# Reading a minibinder interface, one side chain at a time

The starting design is an 81-residue minibinder that rests two helices against its target, small redox-active disulfide protein 2 from Flavobacteriales.

Target sequence: MKIIKVLGTGCPSCVSAEKAVVNIVDELNIEAKIVKVTDIEEIMIYDVMRTPAIVIDGKVVLAGKIPSKEDLLPFLVDNFANNACCSDENYESSCCSTDENQSCC

Starting binder sequence: SRMMWRRDLRVNRRMLRAIRGVLPKSREIIAEMERRGREQGGMSGAERWAYEEDVAFHALNQQLEQRVIREIARLERLLAQ

Backbone model:
């Protein structure tokens, strides 16, 4: 079972993000627990700069936008996305970077 | 107890670092939205809603920063007794 946290302070965008998550989980027929987090102290533990933010199994997957199915799919299916960002095994303990430094996660 | 106060101090200090990392970046986001609004002669309804949310989030983090600073000072005083 996936635990999906929707971080937000109760704004209209946060409501839309929660609804989008519910719809996506339904479309994918995934067993998930959706938790809305509105306390700023809990939100800031994740170091996000904007809300709404989506956390799946403890990792921030996006922030500052309404999620799409494409945004969440790699994190919702069984190991579908274990190489979504990286093309090889982990070395240097680093993942994909935008610097062409070719240590991808 | 002193062990719990030390733990709480570590947690609050970590929280303060997180807030101080976010505040300048959220201010930059807000400033960019304001500049674009001036250049475009205003904001759309959707742009204004996003702007107001970013401003509110920034303000909440400023309030949290002050609370965390006070809690750190309180814990430091307790541990100095």
């Amino acid at each position: 079972m996936k635990i999906i946290k929707v971080l937000g302070t109760g704004c209209p965008s946060c409501v839309s993000a929660e609804k989008a998550v519910v719809n996506i989980v339904d479309e994918l027929n995934i067993e998930a627990k959706i938790v809305k987090v509105t306390d700023i102290e809990e939100i800031m533990i994740y170091d996000v700069m904007r809300t709404p933010a989506i956390v799946i199994d403890g990792k921030v997957v996006l922030a500052g936008k309404i999620p799409s199915k494409e945004d969440l799919l790699p994190f919702l299916v069984d190991n579908f996305a274990n190489n979504a960002c990286c093309s090889d095994e982990n070395y240097e303990s680093s993942c994909c970077s935008t610097d062409e430094n070719q240590s991808c996660c | 107890s002193r062990m719990m106060w030390r733990r709480d101090l570590r947690v609050n200090r970590r929280m303060l670092r997180a807030i101080r990392g976010v505040l300048p970046k959220s201010r930059e986001i807000i400033a960019e939205m304001e500049r674009r609004g001036r250049e475009q002669g205003g904001m759309s309804g959707a742009e204004r809603w996003a702007y107001e949310e970013d401003v509110a989030f920034h303000a909440l983090n400023q309030q949290l920063e002050q609370r965390v600073i006070r809690e750190i000072a309180r814990l430091e005083r307790l541990l100095a007794q």

The binder's first helix lays Met15, Val22, Lys25 and Ile29 along the target's stretch from Glu41 to Arg50, where a helix gives way to a loop. On the binder's second helix, Phe57 nestles among target Ile40, Ile43 and Val48 through Thr51, while Asn61 and Leu64 meet target Met44. Salt bridges link binder Asp54 to target Arg50 and binder Arg67 to target Glu41.

All structures and binding changes here come from a model's assessment of each variant, not from measurement. Each mutant is compared with its parent, the best design so far, and mutations are always in the binder.

## 1. What does Val22→Arg do?

It is predicted to impair binding severely. Valine on the first helix sits against target Met44, Asp47 and Met49, whereas the mutant cannot be placed reliably. A long, charged side chain probably fits poorly between the two methionines.

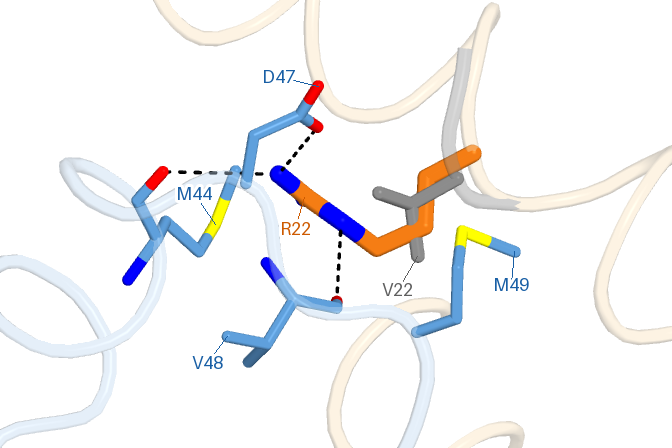
Val22→Arg, with the old side chain in gray, the new one in orange, and target Met44, Asp47, Val48 and Met49 in blue. The close-ups each come from a single predicted structure, whose polar contacts are dashed; the text follows the consensus of the predictions, so the two can differ.

## 2. Does Gly37→Ala make a difference?

Predicted binding stays about the same, and the parent is kept. Alanine generally suits a helix better than glycine, but neither makes steady contact with the target from this spot on the first helix.

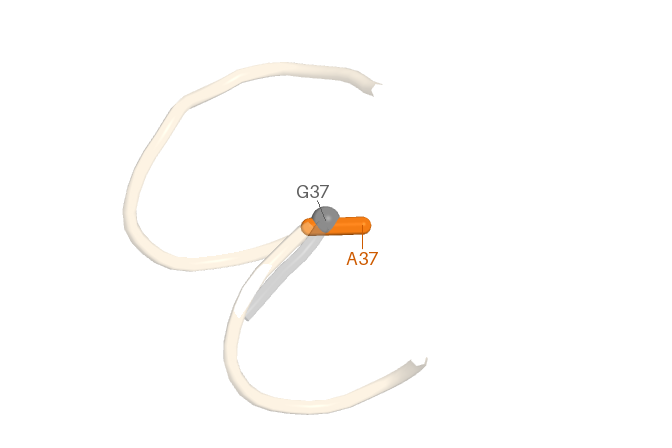
Gly37→Ala, with the old binder overlaid on the new pose and no target residue close enough to draw.

## 3. How does Gln63→Arg fare?

The mutation is predicted to impair binding. Gln63, on the second helix, has no consistent target partner, and the mutant's placement is uncertain, so the contacts do not explain the loss.

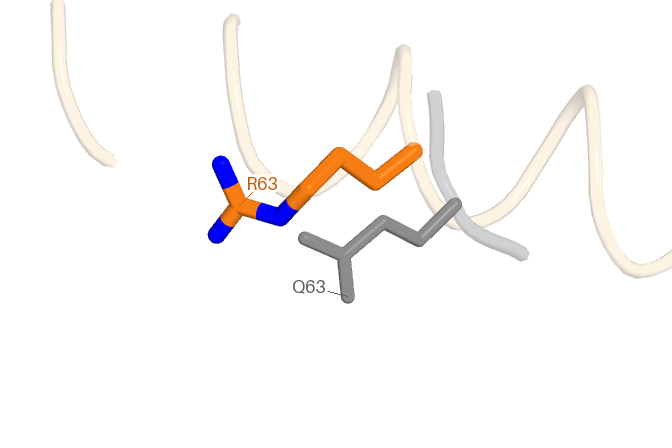
Gln63→Arg, with no target residue near enough to show.

## 4. What happens with Ala18→Tyr?

Binding is predicted to weaken. Alanine on the first helix only grazes target Met44 and Asp47, and with tyrosine the model finds no convincing arrangement. The rigid ring may be the wrong shape for that space.

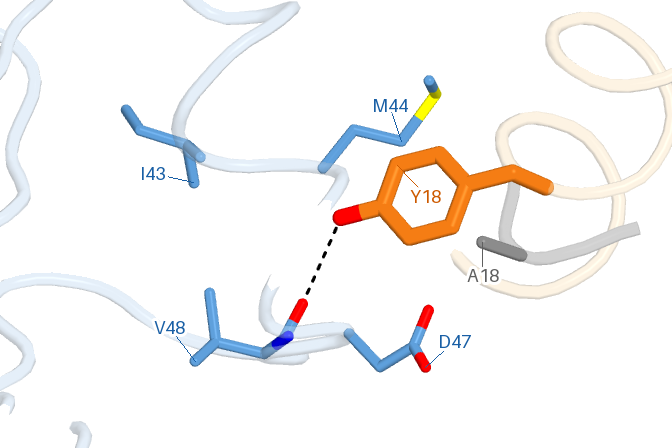
Ala18→Tyr beside target Ile43, Met44, Asp47 and Val48.

## 5. What follows from Asp54→Gln?

A large loss of binding is predicted. Aspartate on the second helix forms a salt bridge with target Arg50, which neutral glutamine cannot reproduce. The mutant has no dependable pose, leaving it unclear whether charge or the longer side chain is responsible.

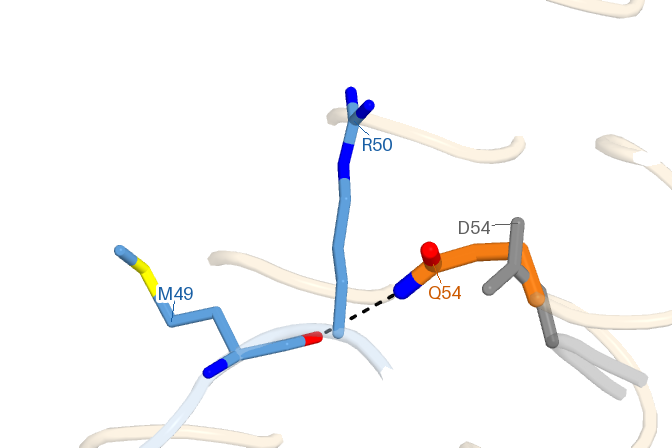
Asp54→Gln near target Met49 and Arg50.

## 6. How does Glu53→Met affect binding?

It is predicted to impair binding greatly. Glutamate on the second helix lies against Cys11 in a target loop, and the mutant's position is unresolved. That loop may need a polar neighbor, which methionine does not supply.

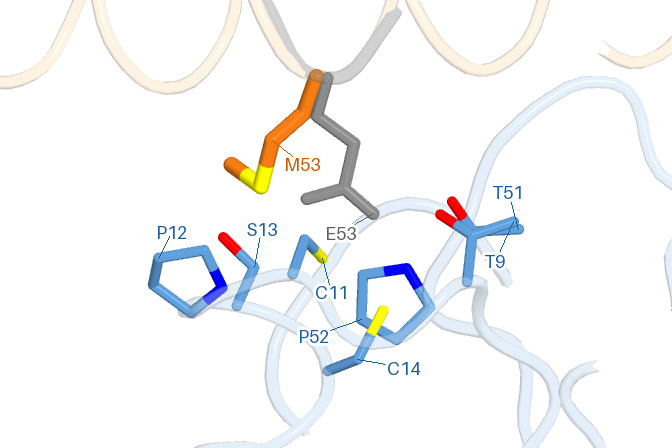
Glu53→Met overlaid on the parent's pose, among target residues including Thr9, Cys11, Ser13 and Thr51.

## 7. What about Glu53→Arg?

Predicted binding falls steeply. The side chain beside target Cys11 becomes longer and opposite in charge, and no trustworthy complex emerges. Being polar is apparently not enough here.

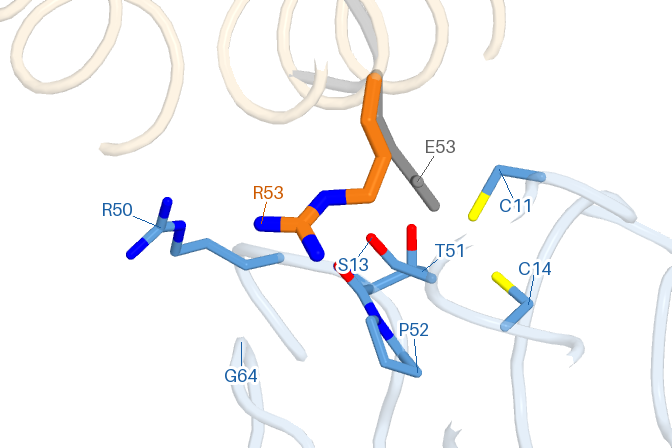
Glu53→Arg overlaid on the parent's pose, near target residues including Cys11, Ser13, Arg50 and Thr51.

## 8. What is the effect of Arg67→Val?

This mutation is predicted to impair binding sharply. Arginine reaches from the second helix to pair with target Glu41. Valine is short, uncharged and less comfortable in a helix, but without a reliable mutant structure these possible causes cannot be separated.

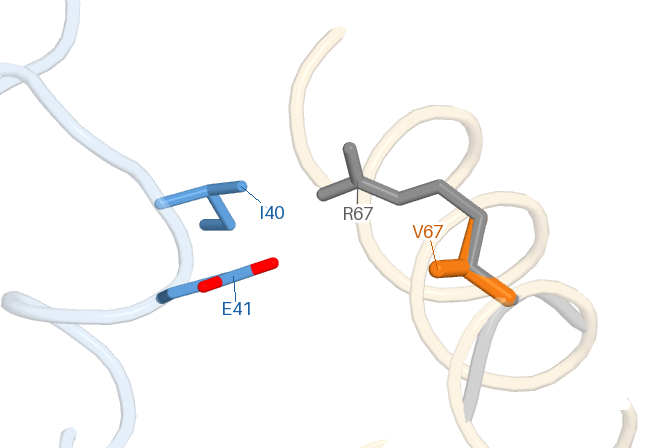
Arg67→Val overlaid on the parent's pose, with target Ile40 and Glu41.

## 9. What does Val11→Tyr change?

It is predicted to improve binding, and this mutant becomes the parent. Valine on the first helix has no steady contact with the target, whereas tyrosine leans against target Glu41 and hydrogen-bonds to it. The gain plausibly comes from reach, since the ring carries a hydroxyl out to a good hydrogen-bond acceptor.

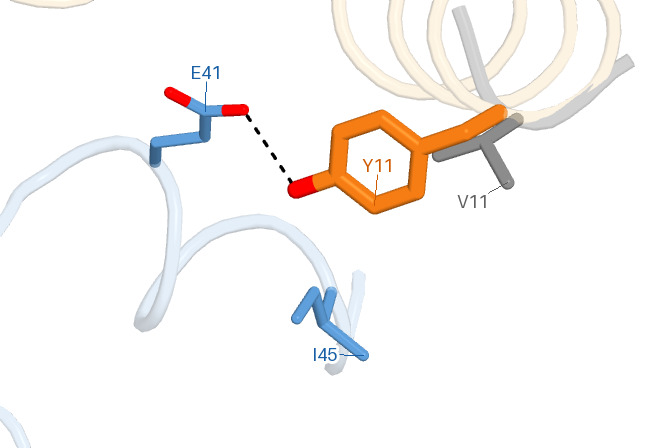
Val11→Tyr beside target Glu41 and Ile45.

## 10. How does Glu53→His compare?

The model predicts much weaker binding. In the Tyr11 parent, glutamate touches target Cys11 and Ser13 and hydrogen-bonds to the serine's backbone and side chain. Histidine stays against Cys11 but bonds to target Thr51 instead.

Elsewhere, binder Trp49 gains contact with target Ser13, while binder Phe57 and Leu60 lose target Val48 and Thr9, respectively. The new interactions seem a poor trade for the old.

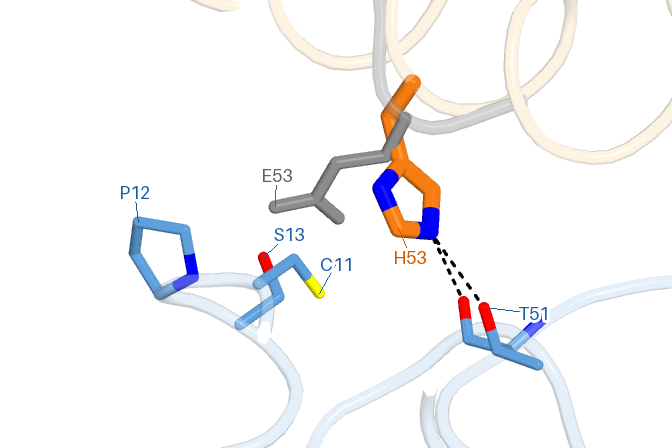
Glu53→His with target Cys11, Pro12, Ser13 and Thr51.

## 11. Does Trp49→Tyr shift the balance?

Binding is predicted to be essentially unchanged, so the parent stays. Both rings rest against target Pro12 from the second helix, suggesting that they do much the same job.

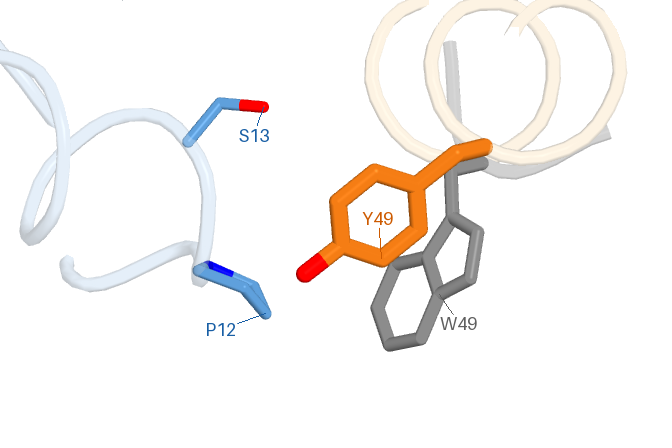
Trp49→Tyr next to target Pro12 and Ser13.

## 12. What comes of Lys25→Met?

It is predicted to impair binding heavily. Lysine on the first helix lies along target Met49. Methionine might seem a natural partner for that residue, yet the mutant cannot be positioned with confidence, and the contacts offer no clear reason.

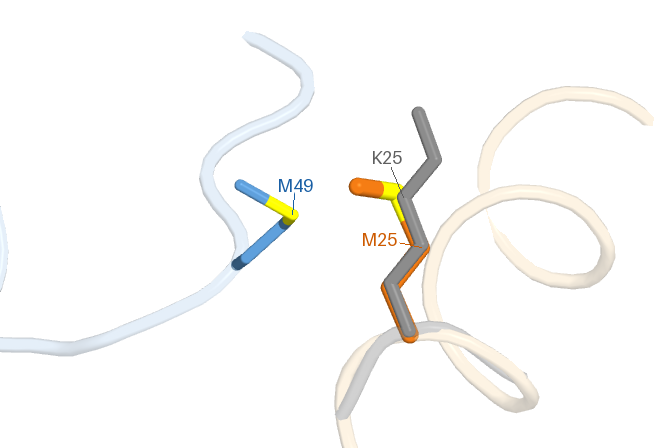
Lys25→Met overlaid on the parent's pose, beside target Met49.

## 13. How does the interface respond to Val22→Ile?

Predicted binding drops substantially. In this parent, valine touches target Met44, Asp47, Val48 and Met49, while isoleucine keeps only Met44 and Asp47. Together with the arginine mutant, this suggests a snug site where even one extra carbon is too much.

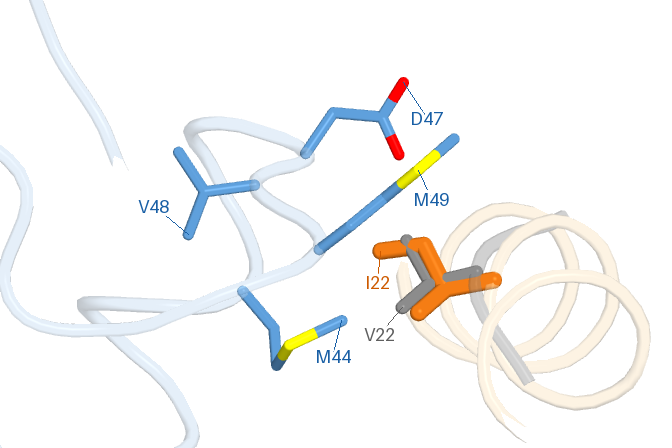
Val22→Ile among target Met44, Asp47, Val48 and Met49.

## 14. Where does Asp54→Ser lead?

It leaves predicted binding about level and is not carried forward. Serine gives up the salt bridge to target Arg50 and finds no steady partner. Meanwhile, binder Glu53 moves its hydrogen bonds from target Ser13 to Thr9 and Thr51, and binder Val22 loses touch with target Asp47.

The bridge thus looks dispensable in this parent, perhaps because the new bonds compensate. Lost charge alone may not explain the glutamine result, though that mutant had a different parent.

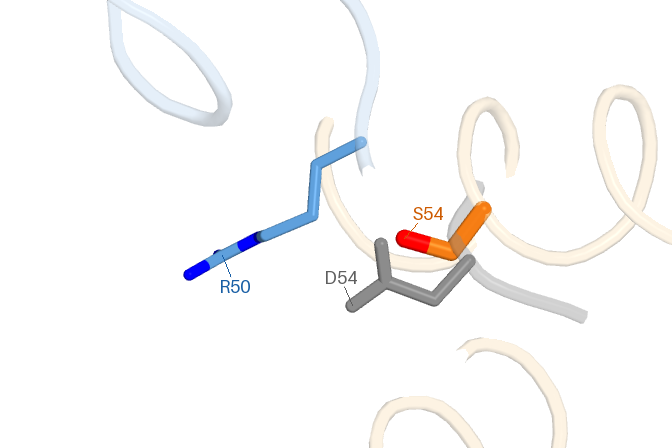
Asp54→Ser beside target Arg50.

## 15. What does Arg67→Phe do?

A severe impairment of binding is predicted. In this parent, arginine only brushes target Ile40 and no longer bridges to target Glu41, yet the mutant lacks a reliable pose. A lost salt bridge therefore cannot explain both mutations at this position, and the cause remains open.

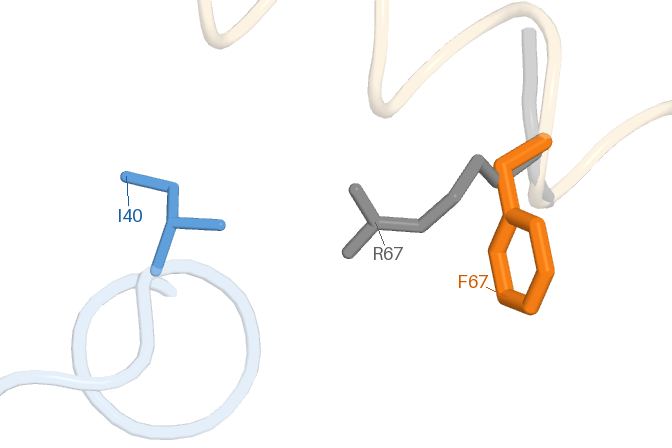
Arg67→Phe overlaid on the parent's pose, near target Ile40.

## 16. How does Met15→Trp turn out?

Binding is expected to suffer greatly. Flexible methionine on the first helix fits against target Glu41, while the mutant has no well-defined placement. Tryptophan's broad, rigid rings may crowd the target helix.

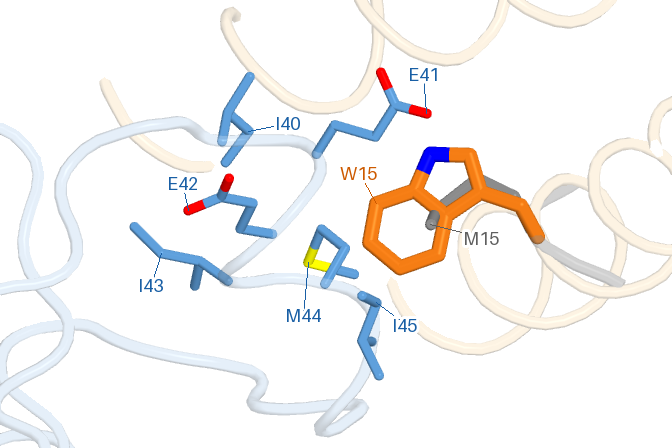
Met15→Trp overlaid on the parent's pose, alongside target Ile40 through Ile45.

## 17. What happens with Trp49→Gln?

This mutation is predicted to improve binding greatly, and it joins Tyr11 in the new parent. Glutamine keeps tryptophan's contact with target Pro12 and adds a hydrogen bond to target Ser13. Its flexible amide probably suits the serine better than tryptophan or tyrosine, neither of which makes that bond.

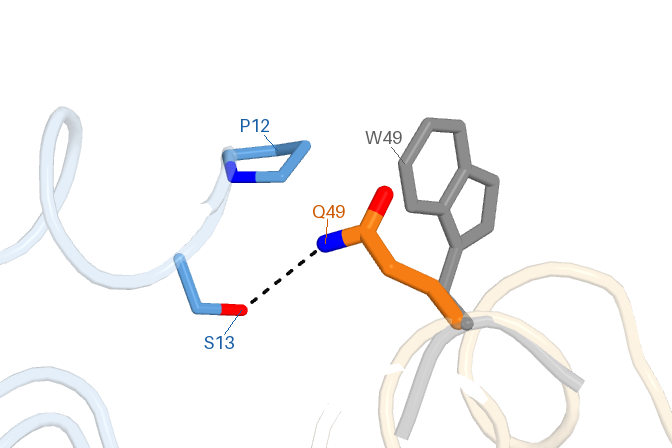
Trp49→Gln beside target Pro12 and Ser13.

## 18. Does Met15→Asn alter binding?

It is predicted to impair binding strongly. The shorter asparagine loses methionine's contact with target Glu41, and binder Tyr11 loses its hydrogen bond to that residue. New packing of binder Ile19 against target Met44, and of binder Asp54 against target Arg50, does not appear to compensate. Methionine may offer reach that asparagine lacks without the bulk of tryptophan.

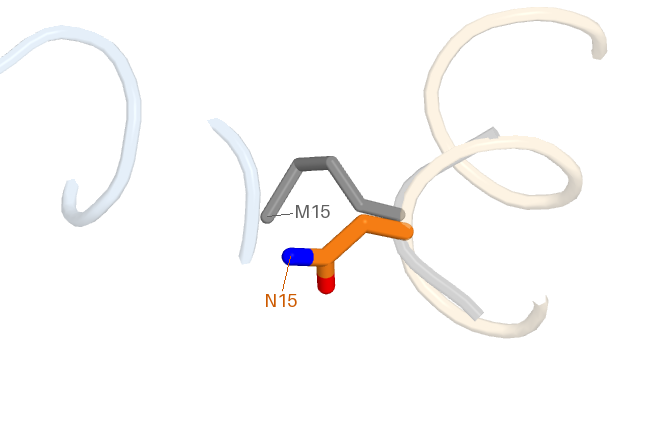
Met15→Asn, with the old binder overlaid on the new pose and no target residue close enough to appear.

## 19. How does Ala18→Arg fare?

Predicted binding improves, and the mutation is kept. Where alanine only skims target Met44 and Asp47, arginine lies against both and against target Ile45. It also hydrogen-bonds to the Ile45 backbone and forms a salt bridge with Asp47. Unlike tyrosine, its flexible stem can presumably follow the surface and bring a positive tip to the acid.

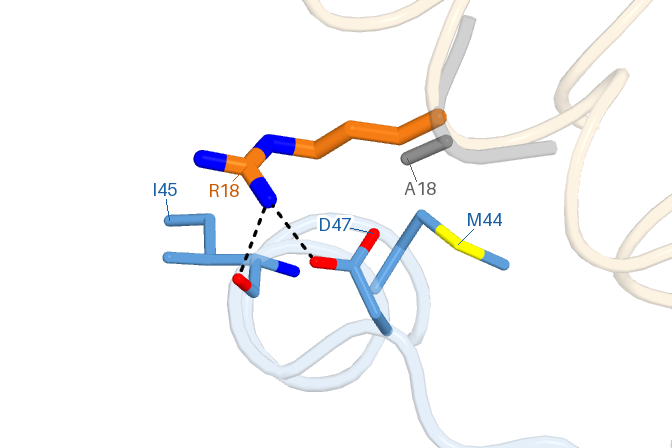
Ala18→Arg with target Met44, Ile45 and Asp47.

## What does this target want from a binder?

The best design of the series carries Val11→Tyr, Ala18→Arg and Trp49→Gln, and is predicted to bind far better than the start, with a confidently modelled interface.

Final binder sequence: SRMMWRRDLRYNRRMLRRIRGVLPKSREIIAEMERRGREQGGMSGAERQAYEEDVAFHALNQQLEQRVIREIARLERLLAQ

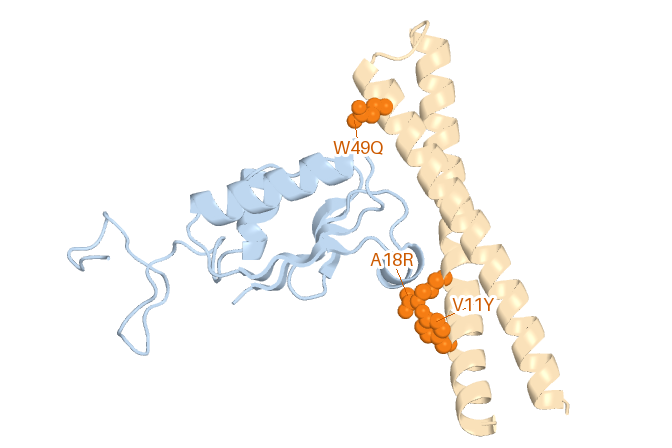
The final complex, with the target in pale blue, the binder in pale orange and the side chains changed by Val11→Tyr, Ala18→Arg and Trp49→Gln as orange spheres.

The predictions favor a largely hydrophobic center over target Ile40, Ile43, Met44 and Met49. Binder Ile19, Val22, Phe57, Leu60 and Leu64 cover this patch, together with polar Asn61. Of these, only position 22 is varied here, and it does best with compact valine.

Around that center, they favor polar groups that reach specific partners. Binder Tyr11 hydrogen-bonds to target Glu41, with the binder's flexible Met15 alongside, and binder Arg18 pairs with target Asp47. Binder Gln49 and Glu53 both hydrogen-bond to target Ser13. Binder Asp54 pairs with target Arg50, although serine is tolerated in the parent where it is tried.

On the binder, the predictions argue against larger side chains at 22, tyrosine at 18, bulky or short polar replacements at 15, glutamine at 54, and methionine, arginine or histidine at 53. They also favor keeping Lys25, Gln63 and Arg67, whose modest or absent contacts do not make them safe to replace.